The target is the trigger factor C-terminal domain-containing protein from Carboxydothermus pertinax.

Target sequence: MTLREFELFKRSYALDDRTVTPEEVLEELKRRTVLKEEAEKRKITVSDEEVEKAIQDYKEGMENLKKTNPAEYSEFLSYLKGLNMTEEQYWKSKEVFEIYRKALVTGTVRKAILKELSEKYNLTGNELQKKYRDYIEEEKAKLKVKILRPELIGIKNSTDS

Starting binder sequence: MSFERRVAERARPYLEARFGPEKIDAIYRDEGGEPSDEAIELALDEASPILLPGLDDAPFPVRRR

Co-folded model of the target and the binder:
């Protein structure tokens, strides 16, 4: 990854906020990896029809945002302009379709894990949510991370550290 | 403020537009001025396609031992 790509990525993260640190990116990547592995273990997938439905729900939410918070809607349009996309192109793109598929899978996995934890520990509310976050943090701690700087080319040579 | 809390605060207008402000107020239930754990997880799940779309291209590969 180039410095330019990393800067564009940080801007995508924080539309009107300060830069995101590499450590913060790493923690979110670990969370996504845990949930991806949980989905694979549980054989959780979503159909194209489910993704299309989800996209329509998000699209409706964005139409509502135009009414309820025009400033935030304007930030979304600025983001799309940075991608060189119209709003129509965004909602129809294959790249966006796959981004929303991943989000839908993650949400489905979260609900499955919450159900299991609730039943196993007889928890609800804040106690259940804390148990979930503790579980995810435990699973993240099992992941092995290799830092890619400065030699991105040689990053795949080591599994320890 | 932690990254996850920043995401939750940044996500709130999008979540309110999608689910309604009364439901989101109930979930966010800030104690000590911070979003709840439930709000953080909701934001990471439901707002991530808009706020965090390009994370898969990040420079840090992650592997399980």
């Amino acid at each position: 990854m180039t410095l330019r790509e990393f800067e564009l990525f940080k801007r995508s993260y924080a539309l009107d906020d300060r830069t995101v640190t590499p450590e913060e990116v790493l923690e979110e990547l670990k969370r996504r990896t845990v949930l991806k592995e949980e989905a694979e273990k549980r054989k959780i997938t979503v159909s194209d029809e489910e993704v299309e439905k989800a996209i329509q729900d998000y699209k409706e939410g964005m139409e509502n945002l135009k009414k309820t918070n025009p400033a935030e809607y304007s930030e979304f349009l600025s983001y799309l302009k940075g991608l060189n996309m119209t709003e129509e192109q965004y909602w129809k793109s294959k790249e966006v379709f796959e981004i929303y598929r991943k989000a839908l899978v993650t949400g489905t996995v979260r609900k499955a894990i919450l159900k299991e934890l609730s039943e196993k520990y007889n928890l609800t509310g804040n106690e259940l949510q804390k148990k979930y976050r503790d579980y995810i943090e435990e699973e993240k701690a099992k992941l092995k991370v290799k830092i890619l700087r400065p030699e991105l080319i040689g990053i795949k040579n080591s599994t320890d550290s | 403020m932690s990254f996850e809390r920043r995401v939750a605060e940044r996500a709130r207008p999008y979540l309110e537009a999608r689910f309604g402000p009364e439901k989101i107020d109930a979930i966010y239930r800030d104690e000590g001025g911070e979003p709840s754990d439930e709000a953080i997880e909701l934001a990471l799940d439901e707002a991530s396609p808009i706020l965090l779309p390009g994370l898969d291209d990040a420079p840090f590969p992650v592997r399980r031992r």

All structures and outcomes here are computed predictions, and none has been checked by experiment.

## Mutant 1: F3Y/R6F

Both mutations fall in the binder's first helix. F3 rests against the target's Y13, V20, E24 and E28, while R6 forms a salt bridge with E24.

The mutant scores above the starting design. Y3 loses touch with Y13 but adds a hydrogen bond to E28, and F6 trades the salt bridge for packing against the target's Y13 and R18. Aromatic rings seem to suit this partly polar patch, though either mutation could be responsible. Both carry forward into the template, the best design so far, on which each new mutant is built and against which it is judged.

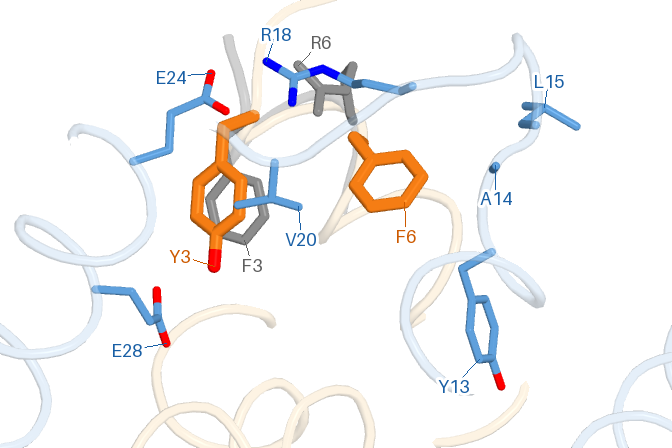
F3Y/R6F near the target's Y13, R18, V20, E24 and E28, with old side chains in gray, new ones in orange and target residues in blue. Dashes in these pictures mark polar contacts in a single prediction; the discussion ignores those that don't recur across predictions.

## Mutant 2: E46R/R64S

E46, in the binder's third helix, lies against the target's G107. R64, near the binder's C-terminus, has no lasting partner.

This pair is predicted to weaken binding sharply. R46 still touches G107, and S64 finds no steady contact either, so the local contacts explain little. A positive charge may be unwelcome near the target's R110 and K111.

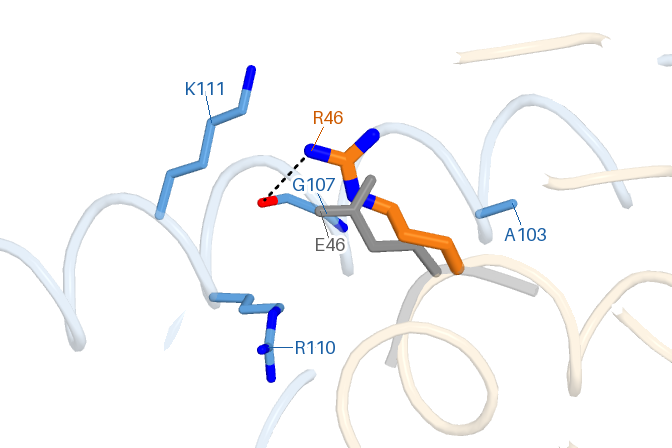
E46R beside the target's A103, G107, R110 and K111.

## Mutant 3: L42D/D45W

In the same helix, L42 packs against the target's R110. D45 forms salt bridges with the target's R31 and R110, hydrogen-bonds to Y132 and touches L35.

The result falls far below the template, and the binder can no longer be placed on the target with confidence. With no reliable contacts to inspect, one plausible reason is that bulky, uncharged tryptophan cannot replace an aspartate held between arginines. L42D may contribute too.

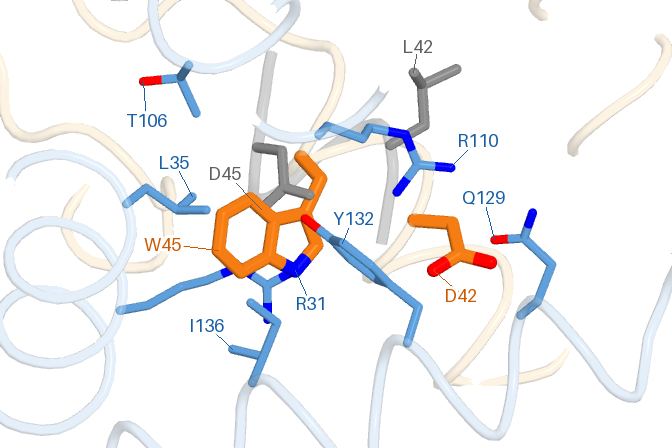
L42D/D45W laid onto the template's pose, near the target's R31, L35, R110 and Y132.

## Mutant 4: L42K/P49H

Here the binder's L42, next to the target's R110, changes along with P49, which sits against the target's A103 further along the third helix.

Predicted binding is far weaker, and again no trustworthy pose emerges. Lysine could repel R110, and histidine could crowd the target helix around A103, but the two effects cannot be separated.

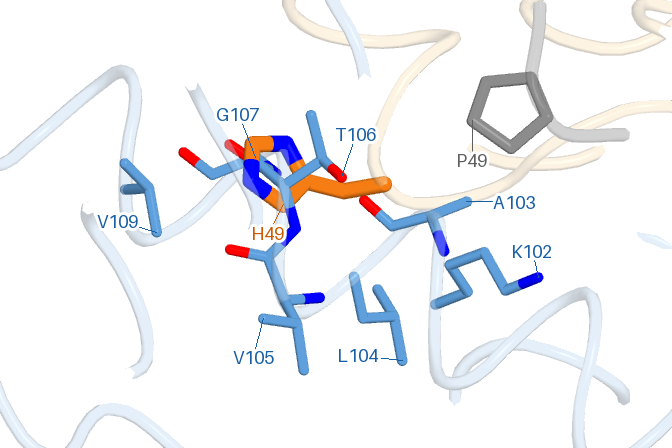
P49H laid onto the template's pose, facing the target's K102, A103, T106 and G107.

## Mutant 5: R10Q/P61T

R10, in the binder's first helix, forms salt bridges with the target's E72 and E75. P61, in the binder's C-terminal strand, leans on the target's L148.

The mutant scores level with the template, which stays unchanged. Q10 only grazes the target's D16, while the binder's R12 picks up a salt bridge to E72. T61 gains a backbone hydrogen bond with the target's K146, plausibly because it has the amide hydrogen that proline lacks. Gains and losses may cancel.

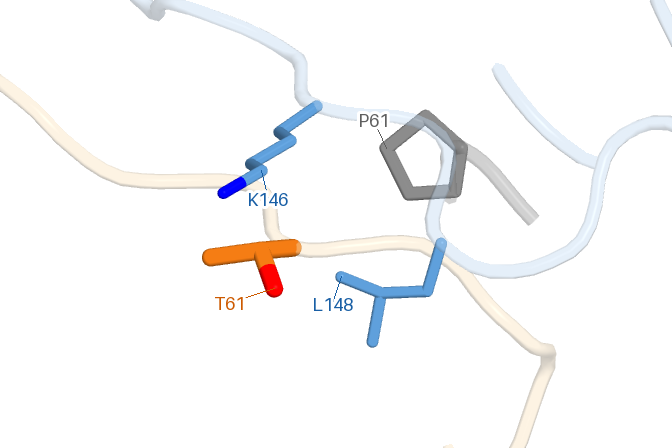
P61T near the target's K146 and L148, with the old binder laid onto the new pose.

## Mutant 6: Y14F/P61D

Y14, in the binder's first helix, touches the target's M62, and P61 contacts the target's L148.

Together these mutations are predicted to strengthen binding, and both join the template. F14 reaches the target's F76 and Y79 as well as M62, suggesting that the ring settles better among hydrophobic side chains without its hydroxyl. D61 keeps L148 and bonds to the backbone of K146. T61 made that bond in a mutant with no net gain, which hints at a role for F14 without isolating it.

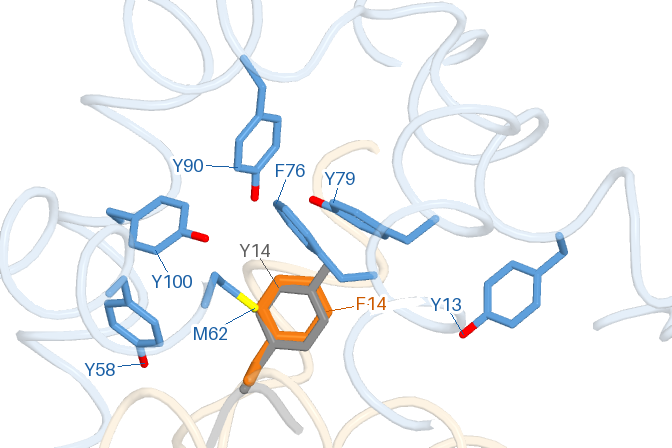
Y14F among the target's Y58, M62, F76 and Y79.

## Mutant 7: D45M/P53V

The binder's D45 bridges the target's R31 and R110. P53, in the loop after the third helix, packs against the target's I99.

The mutant scores well below the template. M45 loses the salt bridges and the hydrogen bond to the target's Y132, touching only G107, while V53 contacts Y79 in place of I99. Losing the aspartate's polar network is the likelier cause, although removing proline may also loosen the loop.

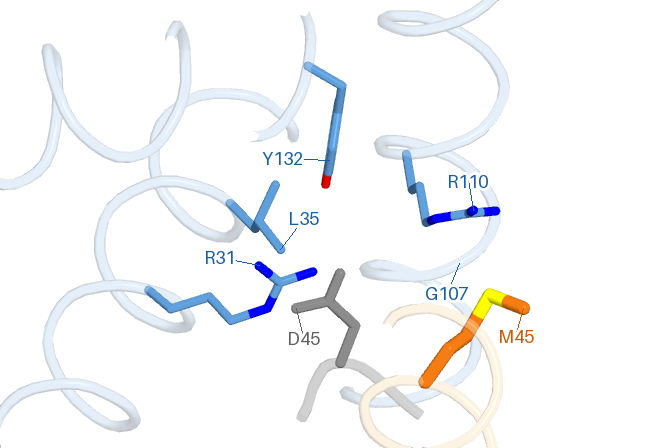
D45M with the target's R31, L35, G107, R110 and Y132.

## Mutant 8: P59Q

P59 sits just before the binder's strand, making a backbone hydrogen bond with the target's L148 and packing against R149 and I153.

Glutamine is predicted to weaken binding. Q59 keeps those contacts and even adds a backbone bond to R149, so they do not account for the drop. Proline's rigidity may help hold this segment in shape.

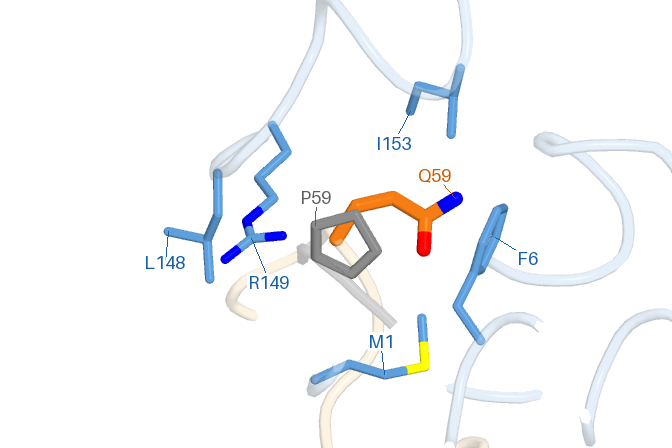
P59Q next to the target's L148, R149 and I153.

## Mutant 9: P13A

P13, in the binder's first helix, lies against the target's E72 and E75.

Predicted binding is essentially unchanged, and the template keeps its proline. A13 loses E75 but still touches E72 and adds a backbone hydrogen bond to it. Either small side chain seems adequate here.

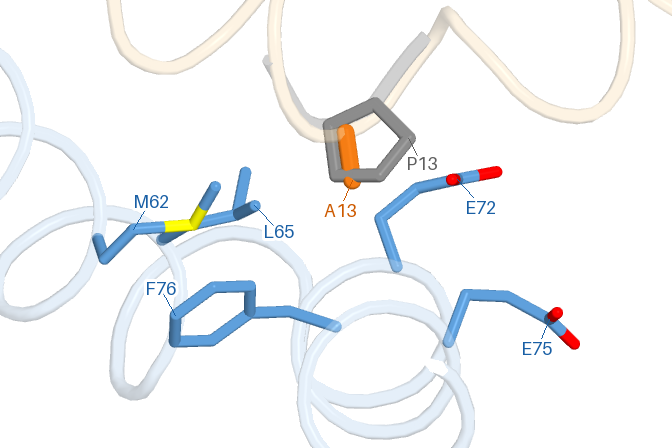
P13A near the target's L65, E72, E75 and F76.

## Mutant 10: L42F/L55E

The binder's L42 contacts the target's R110. L55, in the loop before the binder's strand, nestles among the target's F9, V25, E28, L29 and R32.

The pair scores about the same as the template and is not kept. F42 maintains the contact with R110. E55 loses the hydrophobic partners and sits near the like charge of E28, but forms a salt bridge with R32. That bridge, or the new ring at position 42, may offset the lost packing.

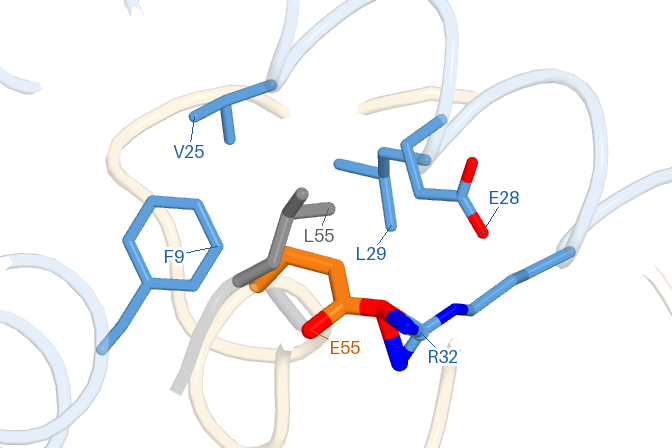
L55E among the target's F9, V25, E28, L29 and R32.

## Mutant 11: R12H/V62S

R12, in the binder's first helix, touches the target's E72. V62, in the binder's strand, fits among the target's L29, K30, T33 and L143.

This mutant scores below the template. H12 stays against E72 and hydrogen-bonds to it, whereas S62 retains only T33. The likelier culprit is serine, which looks too small and polar to fill valine's pocket.

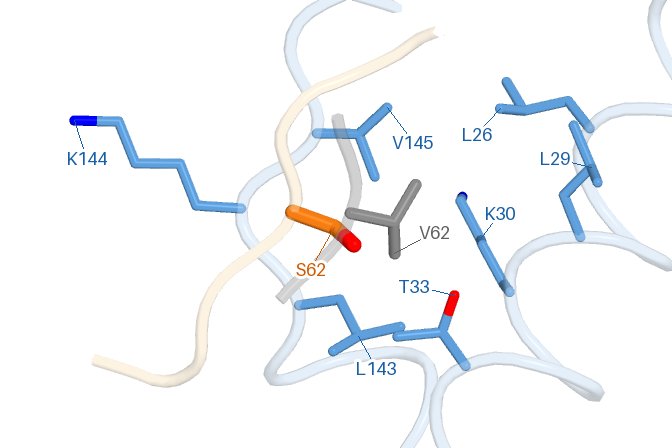
V62S facing the target's L29, K30, T33 and L143.

## Mutant 12: D45Y/P59A

The binder's D45 engages the target's R31, R110 and Y132, while P59 packs against the target's R149 and I153.

A large loss of binding is predicted. Y45 has none of the aspartate's partners and merely brushes the target's Y58, A103 and G107. A59 keeps a backbone bond to L148 and adds one to R149, but loses proline's packing. Both sites probably pay a price.

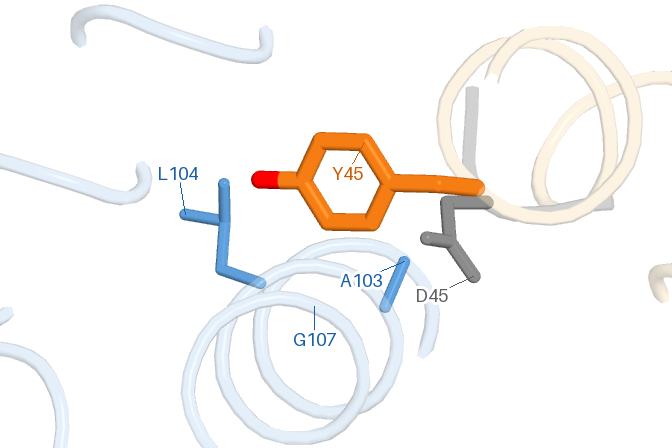
D45Y near the target's A103, L104 and G107, with the old binder laid onto the new pose.

## Mutant 13: Y3W/R18L

In the binder's first helix, Y3 packs against the target's V20, E24 and E28 and hydrogen-bonds to E28. The binder's R18 rests on the target's Y58.

The score lands far below the template's. W3 retains V20 and E24 but loses E28 entirely, while L18 still touches Y58. Tyrosine's hydroxyl may matter, though the modest contact changes do not fully explain so large a fall.

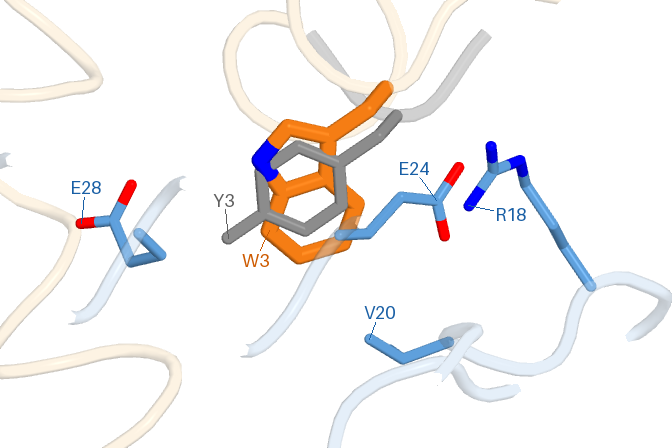
Y3W beside the target's R18, V20, E24 and E28.

## Mutant 14: D61N

The binder's D61 pairs through its backbone with the target's K146 and touches L148.

Asparagine makes no real difference to predicted binding, so D61 stays. N61 preserves both contacts, suggesting that this position works through its backbone and does not need a negative charge.

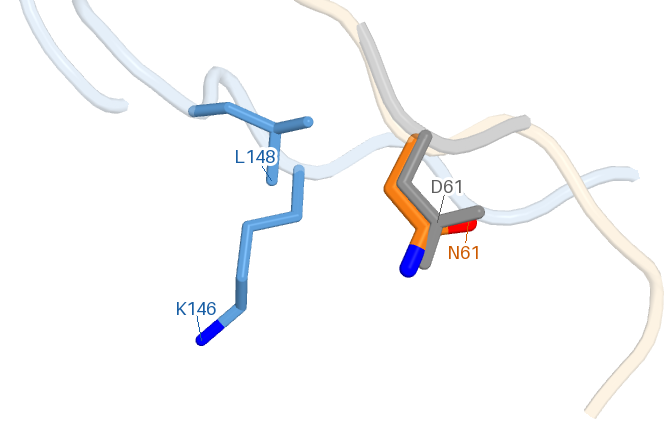
D61N alongside the target's K146 and L148.

## Mutant 15: D45Y

This time tyrosine alone replaces the binder's D45, the partner of the target's R31, L35, R110 and Y132.

The mutant scores below the template. Y45 touches all those residues plus T106, and hydrogen-bonds to R31, but the salt bridges are gone. Extra packing apparently cannot replace the charge. The drop is smaller than with D45Y/P59A, suggesting that P59A added to that loss.

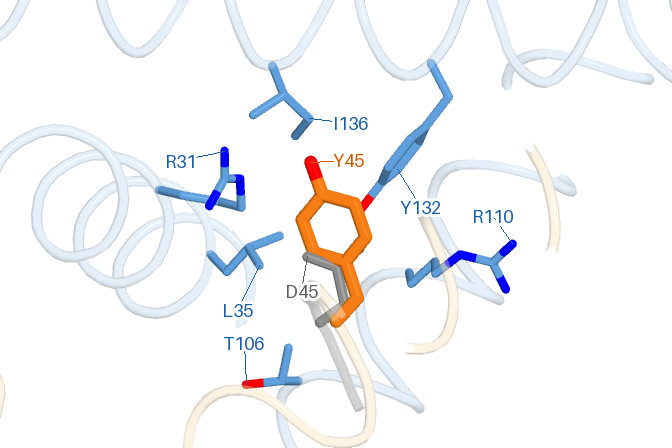
D45Y among the target's R31, L35, T106, R110 and Y132.

## Mutant 16: F60Y

F60, in the binder's strand, packs against the target's L26, L29, I147 and I153.

Tyrosine is predicted to strengthen binding, and the mutation enters the template. Y60 keeps all of that packing and adds a hydrogen bond to the backbone of the target's P22. The hydroxyl probably helps because it finds a polar partner while the ring stays in place.

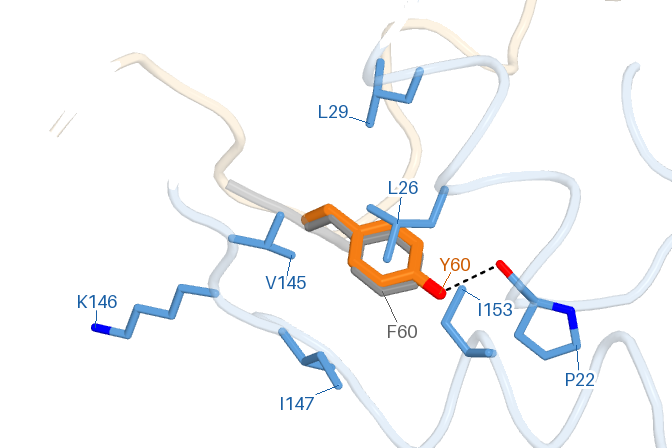
F60Y with the target's P22, L26, L29, I147 and I153.

## Mutant 17: E41K/L52Y

E41, in the binder's third helix, forms salt bridges with the target's R31 and R133. L52, in the following loop, packs against the target's F9 and Y13, and its backbone bonds to R32.

Predicted binding weakens greatly. K41 still touches R133 but loses both bridges. Y52 keeps the backbone bond yet exchanges F9 and Y13 for L15. Reversing a charge beside arginines and losing packing on aromatic rings could each be costly.

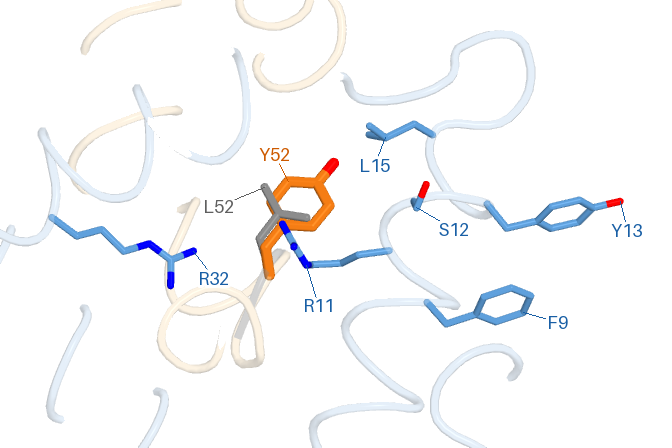
L52Y near the target's F9, Y13, L15 and R32.

## Mutant 18: E41D/L55E

The binder's E41 spans the target's R31 and R133, while L55 sits against the target's F9, V25, E28, L29 and R32.

The combination scores below the template. The shorter D41 keeps the bridge to R133 but no longer reaches R31. E55 loses F9, V25 and E28 and forms salt bridges with the target's R32 and K102, while the binder's D56 loses its own bridge to R32. Since L55E was tolerated alongside L42F, suspicion leans toward E41D, though neither mutation is tested alone.

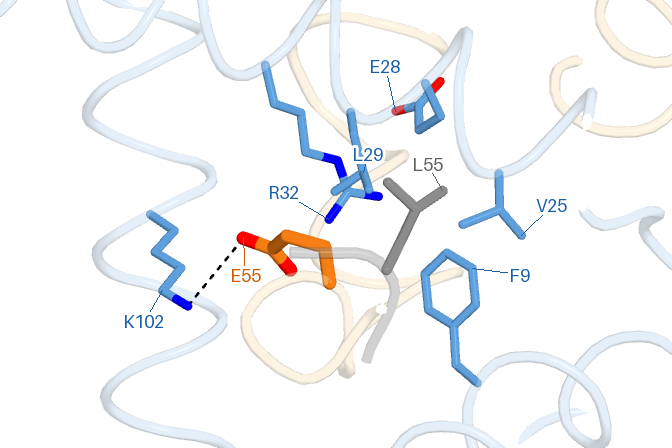
L55E with the target's F9, V25, L29, R32 and K102.

## What this target wants

The best design is mutant 16, which carries F3Y/R6F/Y14F/F60Y/P61D. It scores far above the starting design and has a confidently predicted interface.

Final binder sequence: MSYERFVAERARPFLEARFGPEKIDAIYRDEGGEPSDEAIELALDEASPILLPGLDDAPYDVRRR

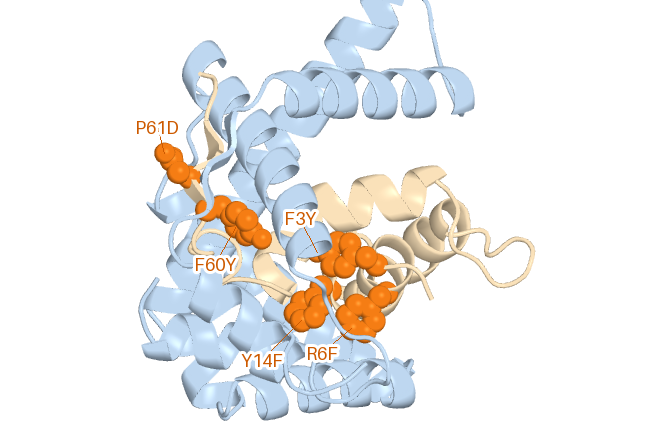
The final complex, with the target in pale blue, the binder in pale orange and the side chains that differ from the start as orange spheres.

The predictions favor acidic residues where the binder's third helix faces the target's R31, R110 and R133. The clearest case is D45, where every mutant with a larger, uncharged replacement scores lower. Glutamate at 41 also looks preferable, with the reach to bridge both R31 and R133. Positive charges at binder positions 41, 42 and 46 appear only in much poorer mutants, though always alongside another mutation.

Elsewhere, the predictions favor aromatic rings matched to their surroundings. Tyrosine suits binder positions 3 and 60, where its hydroxyl finds the target's E28 and the backbone of P22, respectively. Phenylalanine fits at 6, against the target's Y13 and R18, and at 14, among M62, F76 and Y79. Of these, only F60Y is shown to help on its own.

Along the binder's loop and strand, the favored pattern is leucine at 52, proline at 59, valine at 62 and a residue at 61 whose backbone can bond to the target's K146. Positions 10, 13 and 55 seem more forgiving. The predictions argue against shrinking V62 to a polar residue, adding bulk at 3, 49 or 52, and, most clearly, trading the salt bridges of D45 for more packing.